Designing a minibinder for an alphaproteobacterial polyketide cyclase

Our target was a polyketide cyclase / dehydrase and lipid transport protein from Alphaproteobacteria.

Target sequence: MTRSVQLSHEYPYSAEQVWAVATDLDHLRTVTQGLLAFRDLPSGQIHSGQHLNVQVSLFGRLPYQPYEMTVVSCDPTQMTFQSEEVGAGVKYWRHSLAVVPTAAGCRIDEQIAIDAGHWTWAFAAWARFLYRRRHAPRMRILEAQASAHASALASTRD

Starting binder: NEEEEDKKLFNKIFGGVEFVIFLVVKVIEDSDDDDDDDDKILEKINKLIDVLLSILRKTKKQQ

Co-folded model of the target and the binder:
Amino acid sequence: MTRSVQLSHEYPYSAEQVWAVATDLDHLRTVTQGLLAFRDLPSGQIHSGQHLNVQVSLFGRLPYQPYEMTVVSCDPTQMTFQSEEVGAGVKYWRHSLAVVPTAAGCRIDEQIAIDAGHWTWAFAAWARFLYRRRHAPRMRILEAQASAHASALASTRD
Amino acid sequence: NEEEEDKKLFNKIFGGVEFVIFLVVKVIEDSDDDDDDDDKILEKINKLIDVLLSILRKTKKQQ
């Protein structure tokens, strides 16, 4: 039985900036800090067809488990991606993400479809917590990028 | 190969990650009823993890 979780989060930054942060595996490690730890996670932007064979530890404190992630599609023009994930009790996990421009910046819309058998309800609640926790650290990444750009701009105005 | 032995013992005692996720979600649900912020929820989860690791450590000491 599959359940779906949907979340939306607003950002006062351009859709392009937010997309770049949301699709960068180095930032994935940062935005999940304290909830998940990764081994064998590559760096850089994701791309369509990418296969990731990693190890994941819940909270960075429990034993590492094998975890497989596949980027089913990644469209930088539409600013959408979809991934499928298997491992750590999950039979089916499909994460869909879109970055949508708004008047004040942009919005990330996400949908997570989950099948973990008898545990599906628990994994759906976990997913809701896991993904809502990404908003604050992602805001901090974007704030740091904005500050660095402002500093660079100030140094060139003379 | 202590890490592999720890993983096997964890699975034997708790049955796997699924049961731990269930326990974590119970903490999340209880904290949502109390209107706790996410940092307080994470603090409670880490106390739960402390208990689980203590059980694992105690069981390793058995002879």

Every structure and outcome here was computed rather than measured.

Variant 1. We began with four binder replacements: F to K at position 10, E to I at 18, E to V at 29 and L to K at 42. On the target, F10 had touched L62 and P63; E18, G89, W119 and F123; E29, marginally, W121; and L42, L35 and R133. When these were introduced, predicted binding declined sharply. No reliable pose emerged, though charges replacing hydrophobic contacts were plausible culprits.

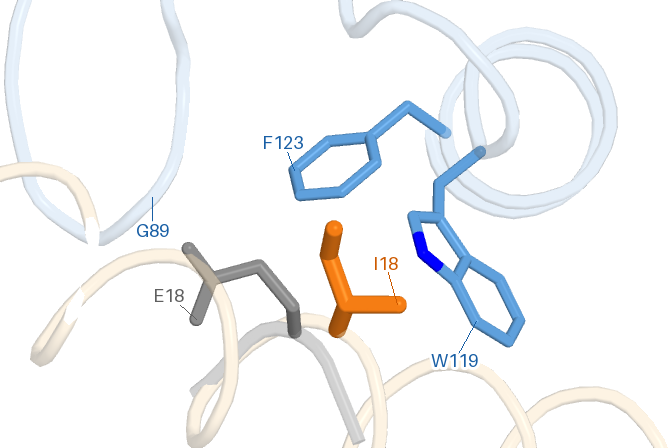
E to I at position 18 beside target G89, W119 and F123, with the old side chain gray, the new orange and the target blue. Dashes in these pictures mark polar contacts in a single prediction; the text follows the consensus of the predictions, so the two can differ.

Variant 2. Next came K to A at position 7, which had touched target P63, with E to P at 18, E to D at 29 and D to N at the noncontacting 30. There was reason to expect neither stronger nor weaker binding. A7 only grazed the target, while P18 kept target W119 and F123, suggesting that glutamate was dispensable there.

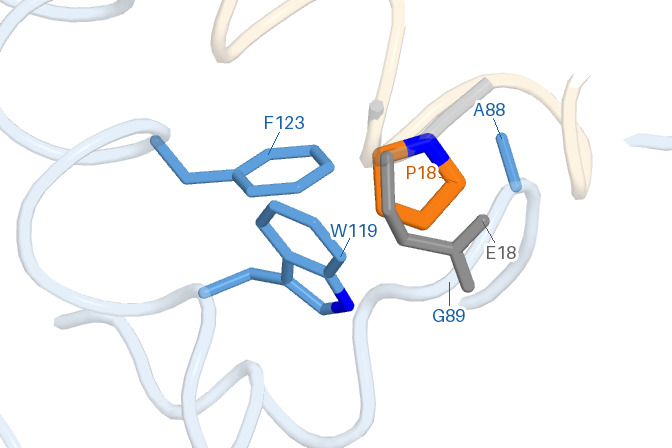
E to P at position 18, with target A88, G89, W119 and F123.

Variant 3. We tried V to L at position 17, F to L at 19 and D to L at 50. V17 had contacted target L58, Q65 and A88, F19 target W119, and D50 had paired with target R61. With these engineered in, the target was predicted to find a looser partner. L17 kept its neighbors, but L19 and L50 scarcely reached theirs, and either loss may have mattered.

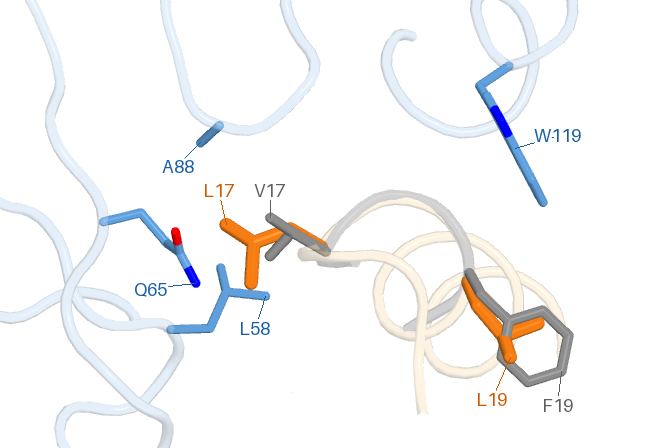
V to L at position 17 and F to L at 19, with target L58, Q65, A88 and W119.

Variant 4. Here we had N to F at position 11, I to A at 28, D to H at 39 and L to F at 53. The old residues had, respectively, grazed target Q65, touched F129, paired with R133, and lain against R61 and L62. When these entered the incumbent, our best design so far, modelled binding declined. F11 gained packing, but H39 lost its partner and binder E3 its salt bridge to target R39. A28 and F53 kept their neighbors, perhaps fitting them less well.

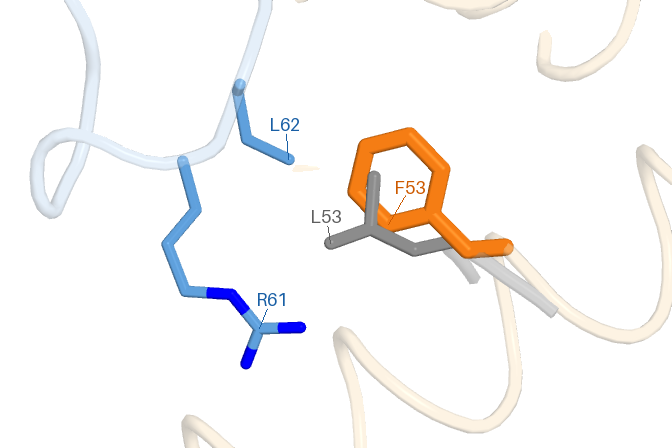
L to F at position 53, with target R61 and L62.

Variant 5. This combined I to L at position 21, V to A at 24, D to K at 38 and N to Y at 46. On the target, I21 had touched L58, A122, F123 and W126; V24, F59 and W126; D38, F129, R132 and R133; and N46 had hydrogen-bonded to R61. We had reason to expect similar binding. L21 and Y46 reached target F59, and Y46 bonded to target G34's backbone, possibly offsetting the salt bridges lost at binder positions 38 and 50.

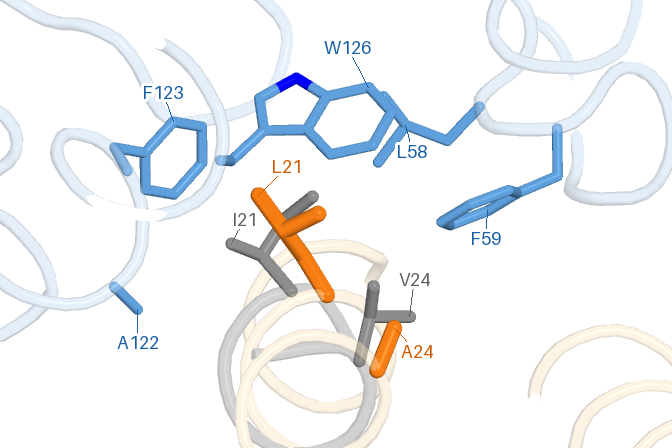
I to L at position 21 and V to A at 24, with target L58, F59, A122, F123 and W126.

Variant 6. We made F to H at position 10, V to L at 25, D to K at 32 and D to R at 50. V25 had rested on target A122, A125 and W126, while D32 had no steady partner. So engineered, the binder was predicted to be a far looser partner. No dependable pose remained. Position 10 had again turned polar, and R50 might have repelled target R61.

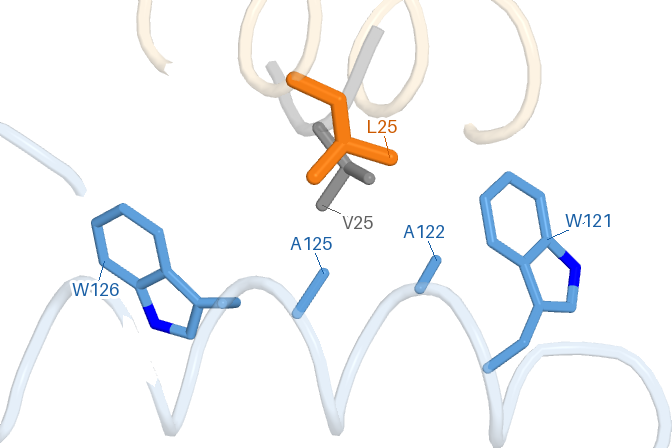
V to L at position 25, with target W121, A122, A125 and W126.

Variant 7. Then came F to V at position 22, which had lain against target W119 and W121, with D to A at 32 and D to V at 39. When these were introduced, predicted binding held steady. V22 still touched both tryptophans and V39 had no stable contact, so neither the ring nor the salt bridge to target R133 seemed essential.

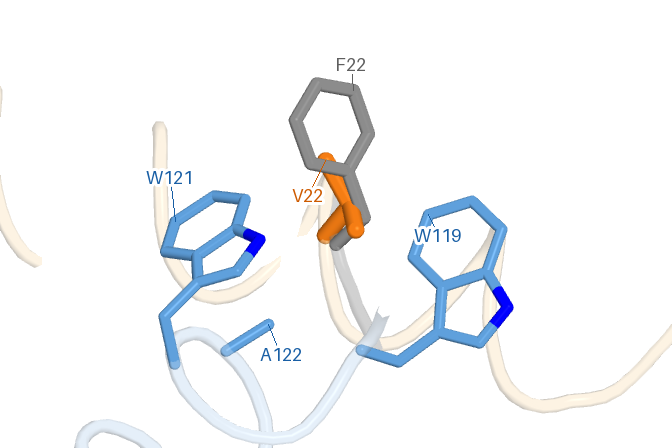
F to V at position 22, with target W119, W121 and A122.

Variant 8. We revisited three contact sites with E to F at position 18, I to V at 21 and N to A at 46. There was reason to expect much weaker binding. F18 kept the same neighbors, V21 lost target L58, and A46 retained only the backbone hydrogen bond to target R61. Crowding at 18 or insufficient reach at 21 could have contributed.

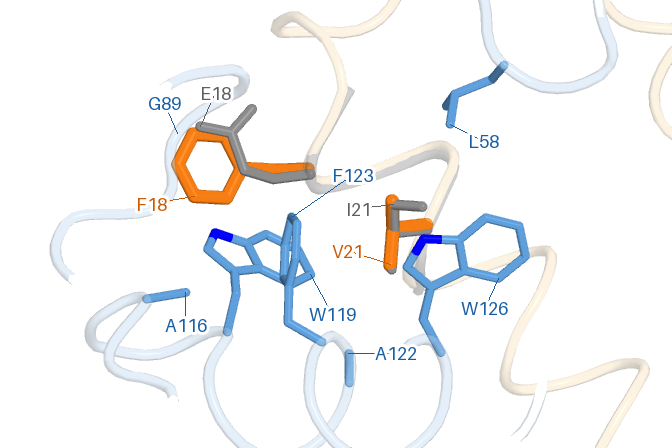
I to V at position 21 and E to F at 18, with target L58, G89, W119, F123 and W126.

Variant 9. This carried K to E at position 7, V to A at 24, I to L at 28 and D to V at 50, all at contact sites. With these built in, the target was expected to find a looser partner. E7 shifted to target Q65, A24 barely reached the target, and L28 kept target F129. Binder positions 46 and 50 both lost their polar bonds to target R61, a possible cause.

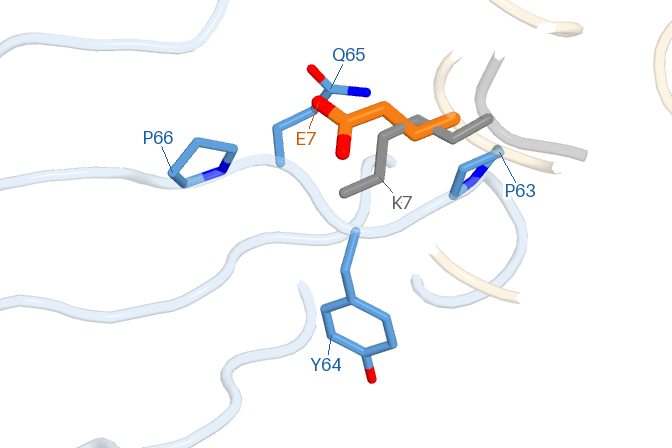
K to E at position 7, with target P63, Y64, Q65 and P66.

Variant 10. We tried V to T at position 17, F to Y at 22, K to R at 26 and E to R at 29; the latter two sites had only brushed target W121. When these joined the incumbent, computed binding held steady. T17 hydrogen-bonded to target Q65, Y22 kept both tryptophans and R29 leaned on target W121. This region apparently accepted polar groups.

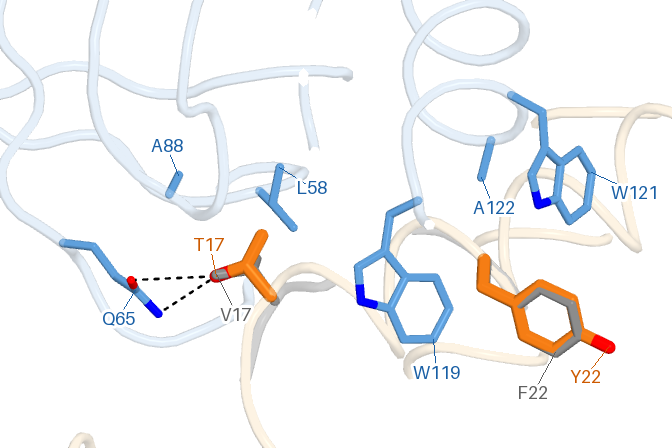
V to T at position 17 and F to Y at 22, with target L58, Q65, A88, W119 and W121.

Variant 11. Next were D to Y at position 32, I to D at 45 and I to Q at 49. I45 had touched target F59 and F129, and I49 target F59, R61 and L62. We had reason to expect far weaker binding. Y32 reached target F129 and D45 paired with target R133, but D45 left both phenylalanines and Q49 lost target L62. New salt bridges apparently could not replace hydrophobic packing.

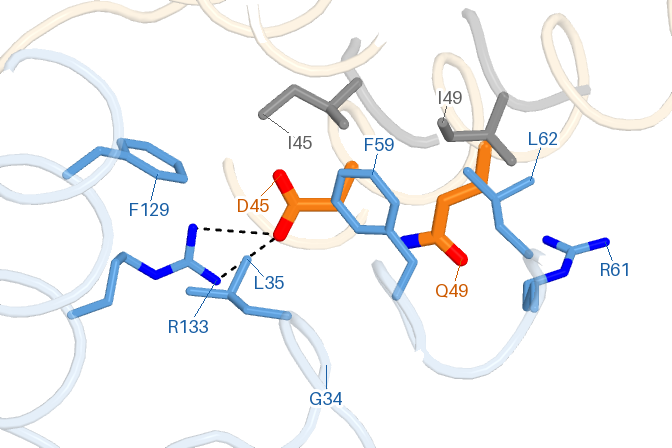
I to Q at position 49 and I to D at 45, with target F59, R61, L62, F129 and R133.

Variant 12. We combined K to R at position 7, beside target P63, with E to P at 18 and F to S at 22, both beside target W119. With these engineered in, the target was predicted to find a tighter partner, and this became the incumbent. R7 lay against target Q65 and P66, while P18 and S22 kept their predecessors' neighbors. Arginine's reach may have helped, and proline often suits a helix's first turn, but no replacement was isolated.

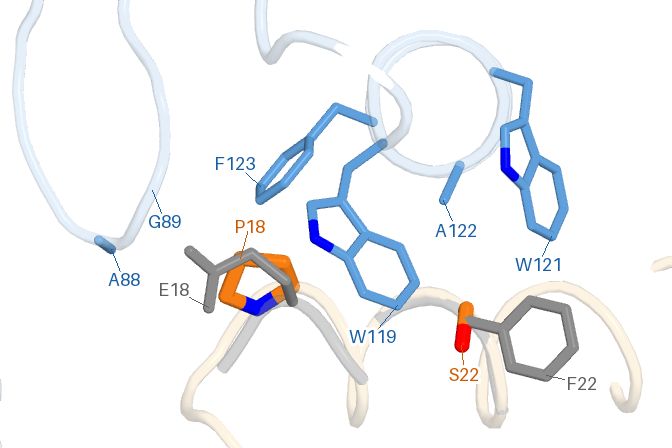
E to P at position 18 and F to S at 22, with target G89, W119, W121 and F123.

Variant 13. The new incumbent received I to V at position 13 and L to I at 52, neither a steady contact, and I to M at 21. When these were introduced, predicted binding held steady. M21 retained target L58, A122, F123 and W126, suggesting that another long hydrophobic side chain could fill this site.

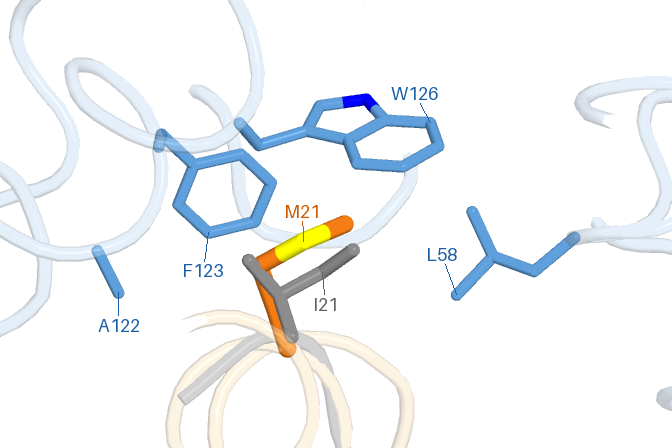
I to M at position 21, with target L58, A122, F123 and W126.

Variant 14. We made I to G at position 28, D to E at 38, I to M at 41 and L to M at 53. I28 and I41 had both touched target F129, and D38 had bridged target R132 and R133. There was reason to expect weaker binding. M41 kept its contact, but G28 lost target F129, E38 lost R132 and M53 lost R61. Glycine may also have loosened the helix.

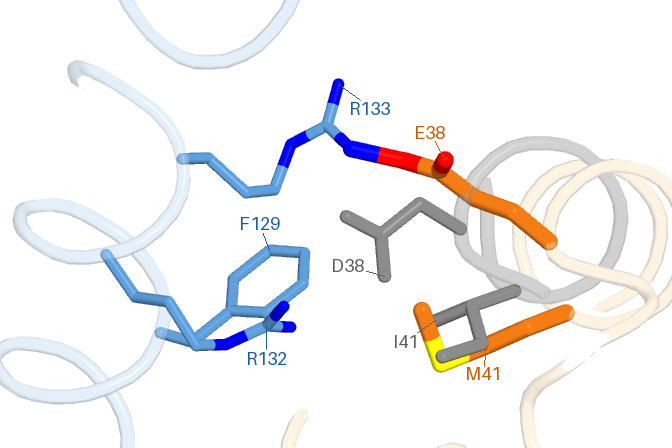
D to E at position 38 and I to M at 41, with target F129, R132 and R133.

Variant 15. Then came R to S at position 7, P to K at 18, I to Y at 49, and E to I at 29, which had grazed target A125. So modified, the binder was predicted to be a much looser partner. S7 hydrogen-bonded to target Q65, K18 kept its neighbors, and Y49 exchanged target R61 for L58. Binder positions 19, 22 and 24 lost aromatic contacts, perhaps because the bulkier residues displaced their helix.

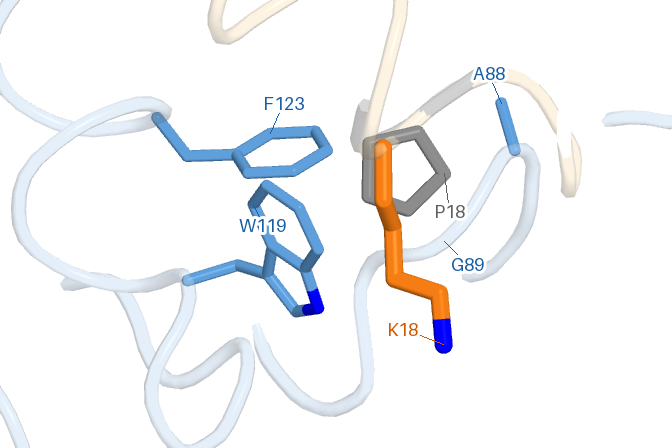
P to K at position 18, with target A88, G89, W119 and F123.

Variant 16. We tried D to E at position 32, L to I at 42, L to M at 56 and T to K at the noncontacting 59. D32 had by now paired with target R132, L42 had touched R133, and L56 had grazed P63. When these were introduced, predicted binding improved, and this became the incumbent. E32 kept its salt bridge, I42 moved onto target F129 and M56 settled against target P63. Binder R7 also gained hydrogen bonds to target Q55 and Y64's backbone. The benefit may have been shared.

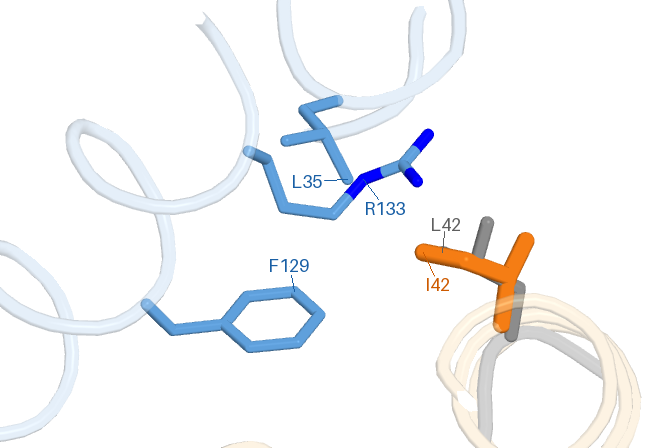
L to I at position 42, with target L35, F129 and R133.

Variant 17. This had D to A at position 6, F to L at 10, F to Y at 19 and I to V at 45. The old residues had respectively grazed target P63, touched L62 and P63, touched W119, and touched F59. We had reason to expect essentially unchanged binding. A6 and L10 lay against target P63, while Y19 and V45 kept their partners. Preserving hydrophobic character probably explained the tolerance.

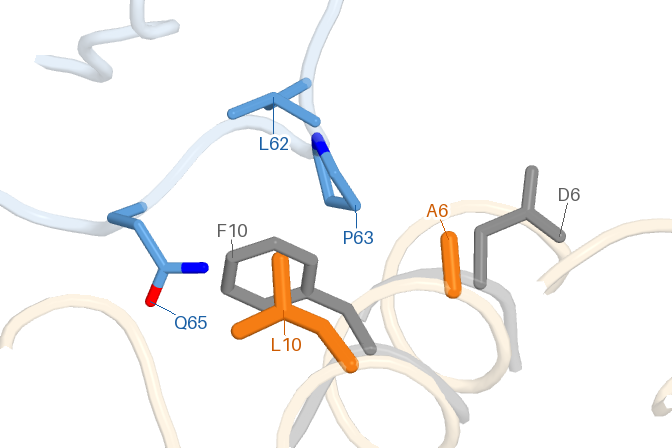
F to L at position 10 and D to A at 6, with target L62, P63 and Q65.

The best design was therefore variant 16, which also carried the replacements from variant 12. It had a confidently modelled interface and was predicted to bind better than the starting binder.

Final binder: NEEEEDRKLFNKIFGGVPFVISLVVKVIEDSEDDDDDDDKIIEKINKLIDVLLSIMRKKKKQQ

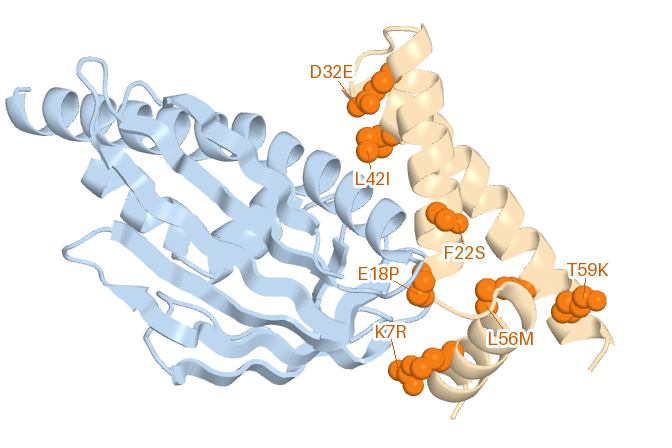
The final complex, with the target pale blue, the binder pale orange and the side chains differing from the start as orange spheres.

What did this target want? The predictions favored hydrophobic coverage of its L58 to P63 stretch and its aromatic helix from W119 to F129. On the binder, that meant F or L at position 10; I, L or M at 21; I or V at 45; and the original V25, I28, I41, I49 and L53. Compact residues suited 18 and 22 beside the target's tryptophans, with proline at 18 and considerable freedom at 22.

Around this core, the favored design placed R7 near target Q55 and Q65, I42 on target F129 and M56 on target P63. It met target R61 with N46 and D50, and target R132 and R133 with E32 and D38, although some salt bridges proved expendable.

The predictions argued against polar or charged residues at binder positions 10, 42, 45 and 49, against I, F or K at 18, and against replacing I28, I49 or D50. Since replacements always came in groups, these preferences remained inferences.